Student: The target is a C-type cytochrome from Cyanophyceae: MVGVPDRALAINVPQGAELFNSNCARCHINGQNLILPDKNLQYDTLQTYQMNSVEAIAHQIRHGKNIMPAFGDQFSPEQLENIATYVLMNAQQGWNAVAQSPSP

The starting minibinder is: QYFNFKPGELSNKEFLEKMVLILVEVGTKEEQRKSIKAMDEAAPLLMREVGYDKAFIERMKKIARKKIAQ

This is the structural model for those sequences.
Amino acid sequence: MVGVPDRALAINVPQGAELFNSNCARCHINGQNLILPDKNLQYDTLQTYQMNSVEAIAHQIRHGKNIMPAFGDQFSPEQLENIATYVLMNAQQGWNAVAQSPSP
Amino acid sequence: QYFNFKPGELSNKEFLEKMVLILVEVGTKEEQRKSIKAMDEAAPLLMREVGYDKAFIERMKKIARKKIAQ
């Protein structure tokens, strides 16, 4: 487990969070999927579909899948990576975004 | 095509409504039932964190319910 400096836990994770909340949370709030609930962003689901990596998540955001539209034209590759990192980190924590604030 | 919009340019309500309409067009009854349940269960969080009002959430559920009601 080498090569992850403190800053690289967040390549720019605050930007990833902002972009997720502005563009994704409307369907994916708290790691859900309001449209196709079985294709949610919970870690176990990500593992089942082998989507538990930044690269896989970024690829799906870029290209879309089924009824989820592609966001490649809306985000730079760096932004996609930041969003994907945010998603993976939250999935690893069990999607407690509401409980992450200092005031649960 | 059905996607004559840029998803990043739409408001939260506009985007969710378009996605629900697509679900009605191409989704199964089971997928629609699960979506209704998910929106119902997430409603307090959606209203608090995303800013949907209750009436909007109920409208989305009603749209999805139309196909189930055959």
């Amino acid at each position: 487990m080498v090569g992850v400096p403190d800053r690289a836990l967040a390549i720019n994770v605050p930007q990833g969070a902002e972009l997720f909340n502005s563009n994704c949370a409307r369907c994916h709030i708290n790691g859900q999927n309001l449209i196709l609930p079985d294709k949610n962003l919970q870690y176990d689901t990500l593992q089942t579909y082998q989507m538990n990596s930044v690269e896989a998540i970024a690829h799906q955001i870029r290209h879309g899948k089924n009824i989820m539209p592609a966001f490649g034209d809306q985000f730079s590759p760096e932004q996609l990576e930041n969003i994907a990192t945010y998603v993976l980190m939250n999935a690893q924590q069990g999607w407690n975004a509401v409980a992450q604030s200092p005031s649960p | 095509q059905y996607f004559n919009f840029k998803p990043g340019e739409l408001s939260n309500k506009e985007f969710l409504e378009k996605m629900v309409l697509i679900l009605v067009e191409v989704g199964t009854k089971e997928e629609q039932r699960k979506s209704i349940k998910a929106m119902d269960e997430a409603a307090p969080l959606l209203m608090r964190e995303v800013g949907y009002d209750k009436a909007f959430i109920e409208r989305m559920k009603k749209i999805a319910r139309k196909k189930i009601a055959q």

Tutor: Every structure and binding effect discussed here is a computed prediction, not a measurement.

Student: What does F3M/F15Y do? Binder Phe3 rests on the target's Ile67 and Pro69, and Phe15 on its Arg26, Cys27 and Pro69.

Tutor: The modelled interface deteriorates, so the starting sequence remains the working design. Both new residues lose Pro69, and binder Tyr52 loses its hydrogen bond to the target's Arg26 backbone. Uncovering the nonpolar proline ring may be the cost, though either substitution could be responsible.

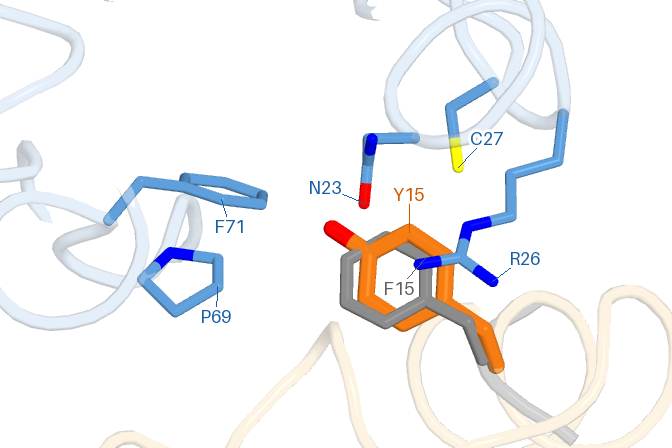
F15Y near target Arg26, Cys27 and Pro69, with the old side chain gray, the new one orange and target residues blue. Only one of the repeated predictions is pictured each time, with dashes for its possible hydrogen bonds; the discussion ignores those that don't recur across predictions.

Student: And F3N/A38L? Phe3 changes again, along with Ala38, which lies against target Leu34 and Pro37 from the binder's second helix.

Tutor: This mutant is predicted to stabilize the complex and becomes the working design. Asn3 keeps Pro69 and hydrogen-bonds to the target's Asn66 backbone, while Leu38 retains alanine's partners and also reaches target Gln32. A new polar anchor and fuller packing could both contribute.

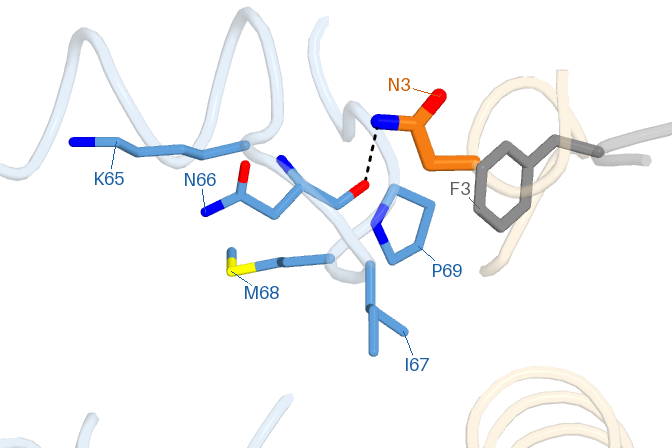
F3N beside target Asn66, Ile67 and Pro69, with the old binder laid onto the new pose.

Student: What about N3D/L10K/V50D? Binder Asn3 holds target Asn66 and Pro69, Leu10 bonds through its backbone to target Arg26, and Val50 touches target Ala25 and Arg26.

Tutor: It is far inferior by the score, and no reliable binding arrangement emerges. Charged groups are costly to take out of water, so adding three around the interface may be too much, but there are no dependable contacts to confirm that.

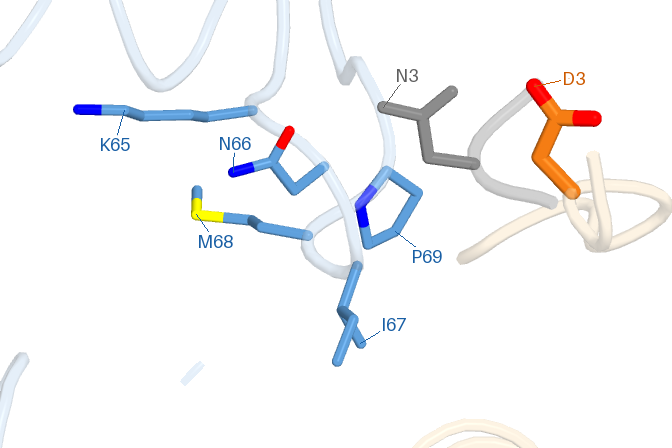
N3D with target residues Lys65 through Pro69.

Student: In the binder's first helix, Met19 spans target Ile35, Ile67 and Pro69, while Leu21 has no lasting partner. How does M19A/L21E fare?

Tutor: The modelled interface is about as good as before, and neither substitution is kept. Ala19 reaches only Ile35, Glu21 still has no partner, and binder Pro7 loses its backbone hydrogen bond to target Arg26. Methionine's long reach appears dispensable.

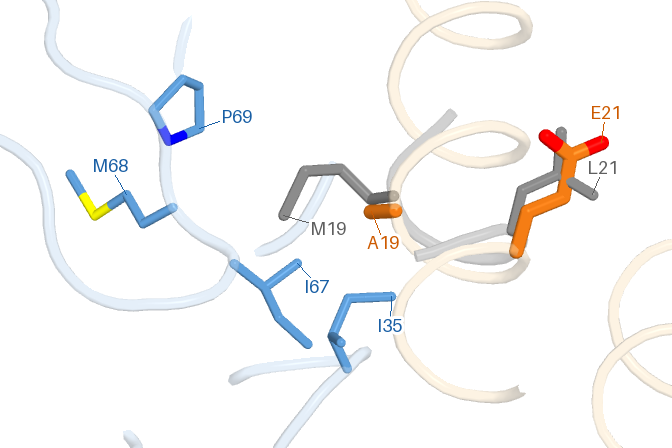
M19A/L21E, shown with target Ile35, Ile67, Met68 and Pro69.

Student: Consider N12D/A42L. Binder Asn12 leans on target Arg26, and Ala42 only grazes target Gln32.

Tutor: Predicted stability hardly moves, so the working design stands. Asp12 forms a salt bridge with Arg26, and Leu42 settles against Gln32. However, binder Pro7 and Leu10 both lose their backbone hydrogen bonds to Arg26, which may cancel the gains.

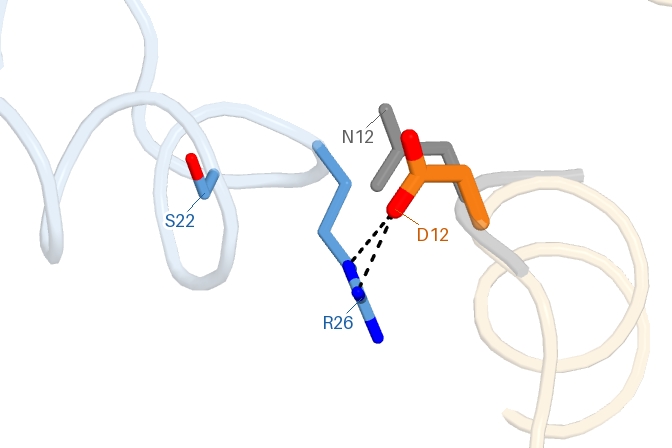
N12D near target Ser22 and Arg26.

Student: How about K6L/G8Q/L45M? In the binder's early loop, Lys6 brushes target Asp73 and Gln74, and Gly8 brushes target Asn23, Arg26 and Gln74. Leu45, in the second helix, sits on target Ile29 and Asn30.

Tutor: That combination is predicted to destabilize the complex. Leu6 skims Gln74, Gln8 rests against it, and Met45 keeps leucine's partners, so the contacts offer little explanation. The loop might need glycine's flexibility, or benefit from lysine's charge near Asp73.

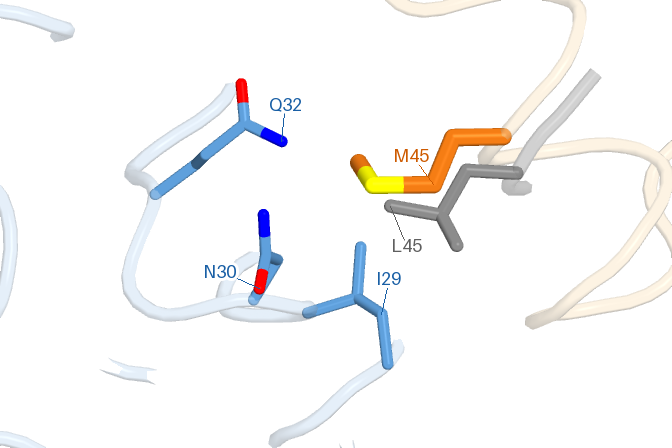
L45M beside target Ile29, Asn30 and Gln32.

Student: What happens with N3L/E9R/V50A? Binder Asn3 bonds to the target's Asn66 backbone, Glu9 just reaches target Gln74, and Val50 covers target Ala25 and Arg26.

Tutor: The modelled interface deteriorates sharply. Leu3 touches target Asn66 and Ile67 but has neither the hydrogen bond nor the Pro69 contact. Arg9 and Ala50 find no stable partners. Losing attachments at separate places probably adds up, though their shares are unknown.

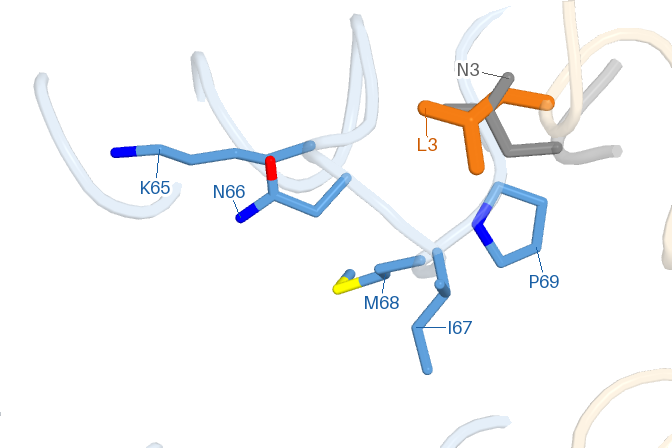
N3L alongside target Asn66, Ile67 and Pro69.

Student: Take F5W/E31M/S35F. Binder Phe5 touches target Pro69, and Glu31 target Leu36. Binder Ser35 lies against target Ile35 and hydrogen-bonds to the target's Leu34 backbone.

Tutor: By the score, this mutant is inferior. Trp5 keeps Pro69, but Met31 nearly lets go of Leu36, and Phe35 contacts Leu34 and Ile35 without the hydrogen bond. Binder Lys6 gains a salt bridge to target Asp73, while Pro7 loses its bond to target Arg26. Extra nonpolar bulk may be a poor exchange for serine's hydroxyl.

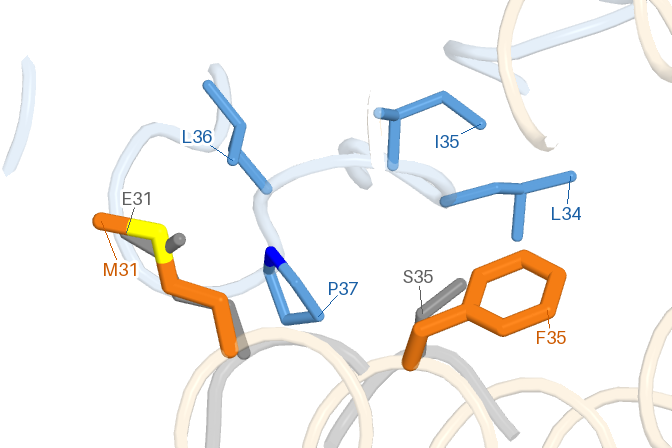
S35F and E31M with target Leu34, Ile35, Leu36 and Pro37.

Student: And A42L/R48K? Binder Ala42 is just within reach of target Gln32, and Arg48 makes no consistent contact.

Tutor: The score is essentially unchanged, and the pair is not adopted. Leu42 again meets Gln32, while Lys48 remains unengaged. Both mutants carrying Leu42 come out level, suggesting that this contact is tolerated but adds little.

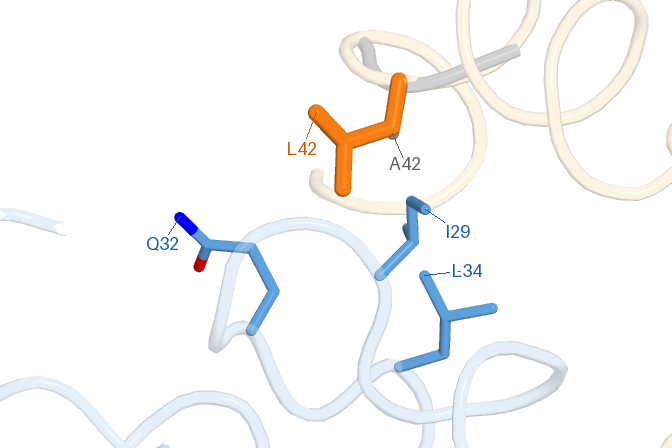
A42L near target Ile29, Gln32 and Leu34.

Student: What of P7N/I22F/L38V? Binder Pro7 nestles against target Pro69 and Phe71, with a backbone bond to target Arg26. Ile22 touches target Ile67, and Leu38 covers target Gln32, Leu34 and Pro37.

Tutor: The prediction is a destabilized complex. Asn7 keeps proline's packing partners but trades the Arg26 bond for one to the target's Ala70 backbone. Phe22 and Val38 retain their predecessors' partners. The cause is unclear, though a floppier loop without proline or a looser fit with valine could matter.

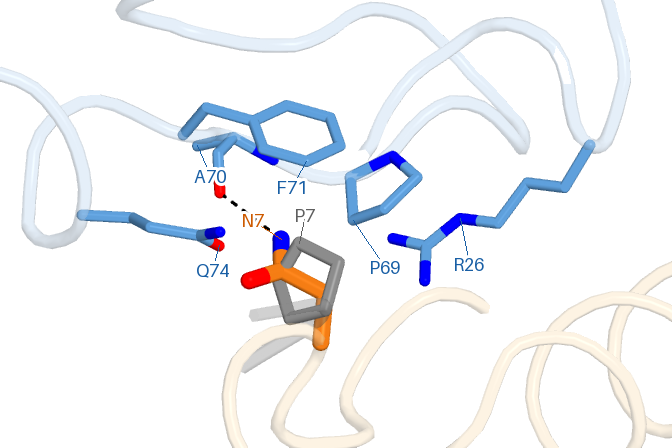
P7N among target Arg26, Pro69, Ala70, Phe71 and Gln74.

Student: How does E31Q/K34A/L45F compare? Binder Glu31 rests on target Leu36, Lys34 touches target Pro37 and forms a salt bridge with target Asp38, and Leu45 meets target Ile29 and Asn30.

Tutor: Here the modelled interface deteriorates. Gln31 keeps Leu36, but Ala34 retains only Pro37, and Phe45 leaves Ile29 and scarcely reaches Asn30. The missing salt bridge and the rigid ring's poorer fit are both plausible causes.

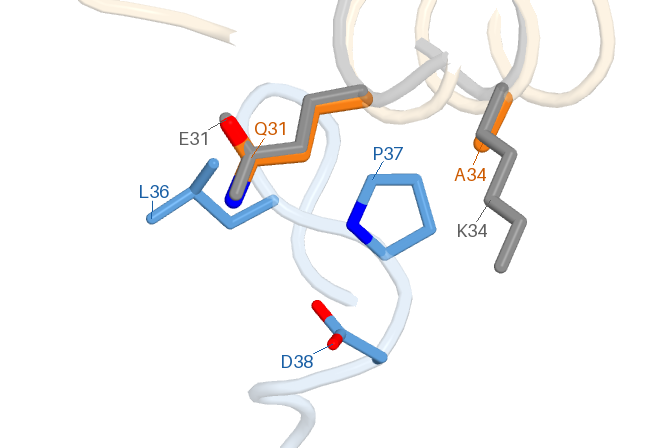
E31Q/K34A beside target Leu36, Pro37 and Asp38.

Student: What about P7H/V20A/I22Y? Binder Pro7 sits among target Arg26, Pro69 and Phe71, Val20 grazes target Ile35, and Ile22 lies on target Ile67.

Tutor: It is predicted to destabilize the complex severely, leaving no trustworthy placement of the binder. Histidine and tyrosine bring larger rings with polar groups to mostly nonpolar sites, which may spoil the fit, but that is only an inference.

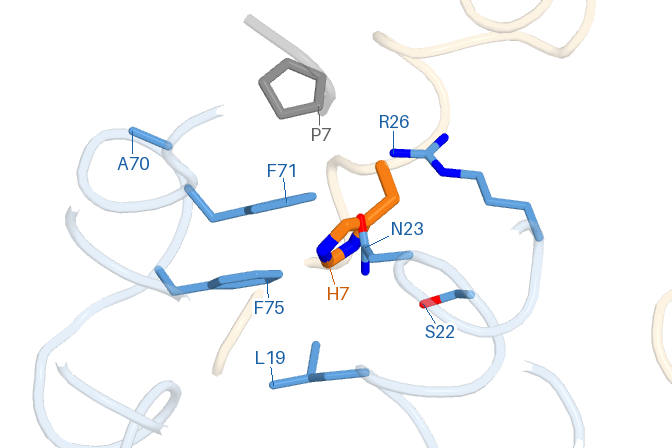
P7H near target Arg26, Ala70 and Phe71, with the mutant laid onto the earlier design's pose.

Student: In F5M/L23S, the binder changes Phe5, which touches target Pro69, and Leu23, which touches target Ile35. What follows?

Tutor: The mutant is roughly level by the score and is not carried forward. Met5 and Ser23 make only glancing contacts, but binder Leu16 and Leu46 pick up target Leu34 and Ile29, respectively. Neighboring side chains seem able to compensate.

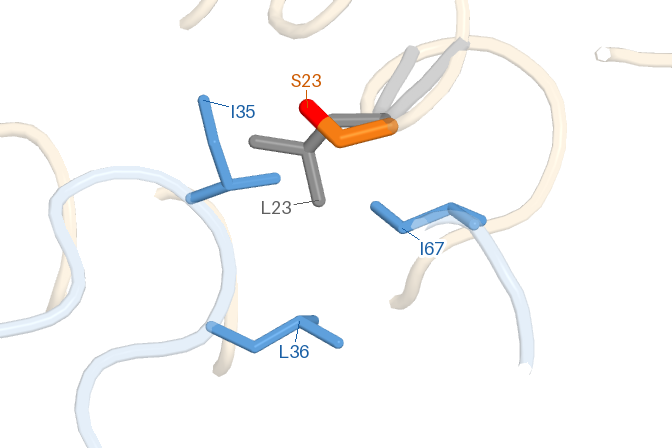
L23S with target Ile35, Leu36 and Ile67.

Student: And M19E/I22Y? Binder Met19 covers target Ile35, Ile67 and Pro69, and Ile22 shares Ile67.

Tutor: A large deterioration appears in the modelled interface. The binder shifts, Glu19 loses Ile35 and hardly reaches the other two, and binder Leu38 comes off target Leu34. Tyr22 still touches Ile67. Since alanine is tolerated at 19, charge on this greasy patch is a likelier problem than lost bulk. Tyr22 is also suspect, as both mutants carrying it fare very poorly.

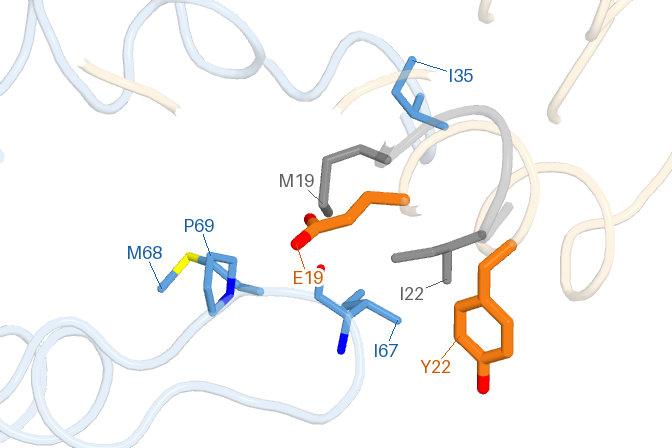
M19E/I22Y near target Ile35, Ile67, Met68 and Pro69.

Student: What does L23A/L38Y give? Binder Leu23 rests on target Ile35, and Leu38 on target Gln32, Leu34 and Pro37.

Tutor: It is inferior to the working design by the score. Ala23 only skims target Ile35 and Ile67, and Tyr38 loses Pro37. A small serine at 23 is tolerated in another mutant, so suspicion leans toward tyrosine, whose flat ring may fit less well than leucine.

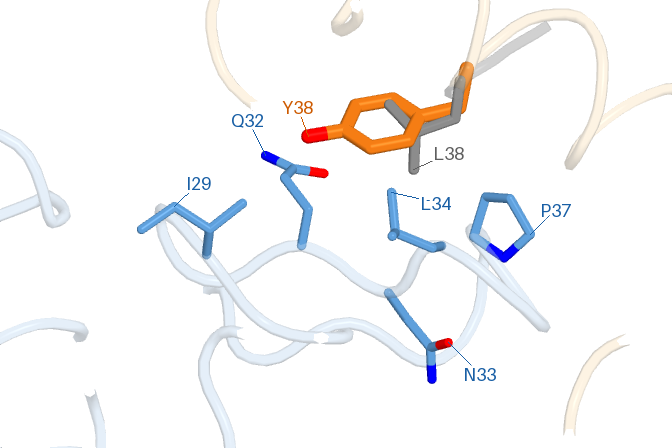
L38Y among target Gln32, Leu34 and Pro37.

Student: How about F15W/E31F? Binder Phe15 lies against target Arg26, Cys27 and Pro69, and Glu31 against target Leu36.

Tutor: Strong destabilization is predicted, and the binder has no credible docked position. Tryptophan may be too large for the site, which would fit with the tyrosine mutant also faring worse. Neither is tested alone, however, and Phe31 could contribute.

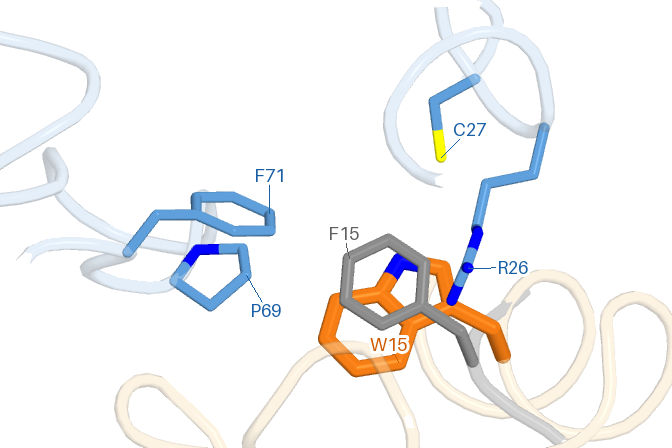
F15W beside target Arg26, Cys27, Pro69 and Phe71.

Student: What happens with N12D/M19A/A64M? Binder Asn12 touches target Arg26, Met19 spans target Ile35, Ile67 and Pro69, and Ala64, in the third helix, has no regular partner.

Tutor: The modelled interface improves, making this the working design. Asp12 forms its salt bridge with Arg26, though binder Pro7 again loses its bond there. Ala19 keeps only Ile35, while binder Phe15 gains target Phe71, and Leu16 gains target Leu34 and Ile35. A smaller residue at 19 may let the helix settle closer. Still, N12D and M19A each appear in mutants that come out level, and Met64 makes no steady contact, so no single substitution earns the credit.

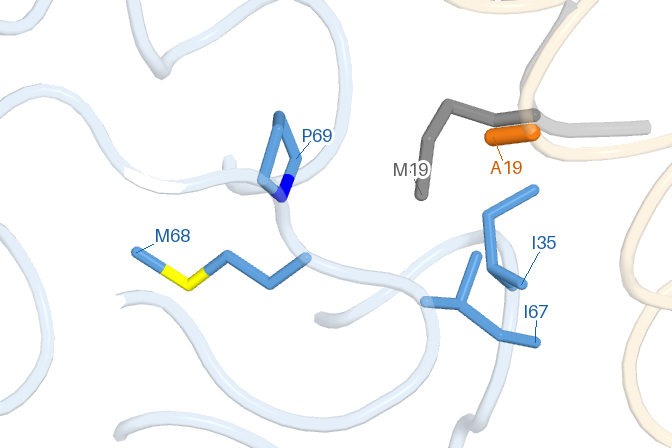
M19A with target Ile35, Ile67, Met68 and Pro69.

Student: Which design is best overall?

Tutor: The one carrying F3N/N12D/M19A/A38L/A64M, which is far superior to the start by the score and has a confidently predicted interface: QYNNFKPGELSDKEFLEKAVLILVEVGTKEEQRKSIKLMDEAAPLLMREVGYDKAFIERMKKIMRKKIAQ

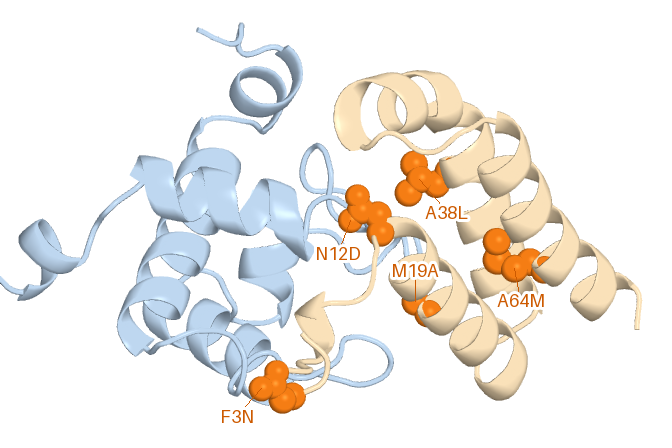
The whole final complex, with the target pale blue, the binder pale orange and side chains that differ from the start as orange spheres.

Student: So what does this target want from a binder?

Tutor: The predictions favor well-fitted nonpolar side chains across the target's loops. From the first helix, binder Phe15 covers target Arg26, Cys27, Pro69 and Phe71, while Leu16, a small Ala19, Ile22 and Leu23 share target Leu34, Ile35 and Ile67. From the second, Leu38 covers target Gln32, Leu34 and Pro37, and Leu45 and Val50 meet target Ile29.

Around that core, they favor complementary polar groups: binder Asp12 with target Arg26, binder Lys34 with target Asp38, and hydrogen bonds from binder Ser35 and Tyr52 to the target's backbone at Leu34 and Arg26. Asn3 is retained, although its Asn66 bond is not among the final contacts.

They disfavor charge at binder position 19, larger rings at 15, 22, 35, 38 and 45, and replacing Pro7, Glu31 or Val50. Because every mutant combines substitutions, these preferences remain inferences for any single position.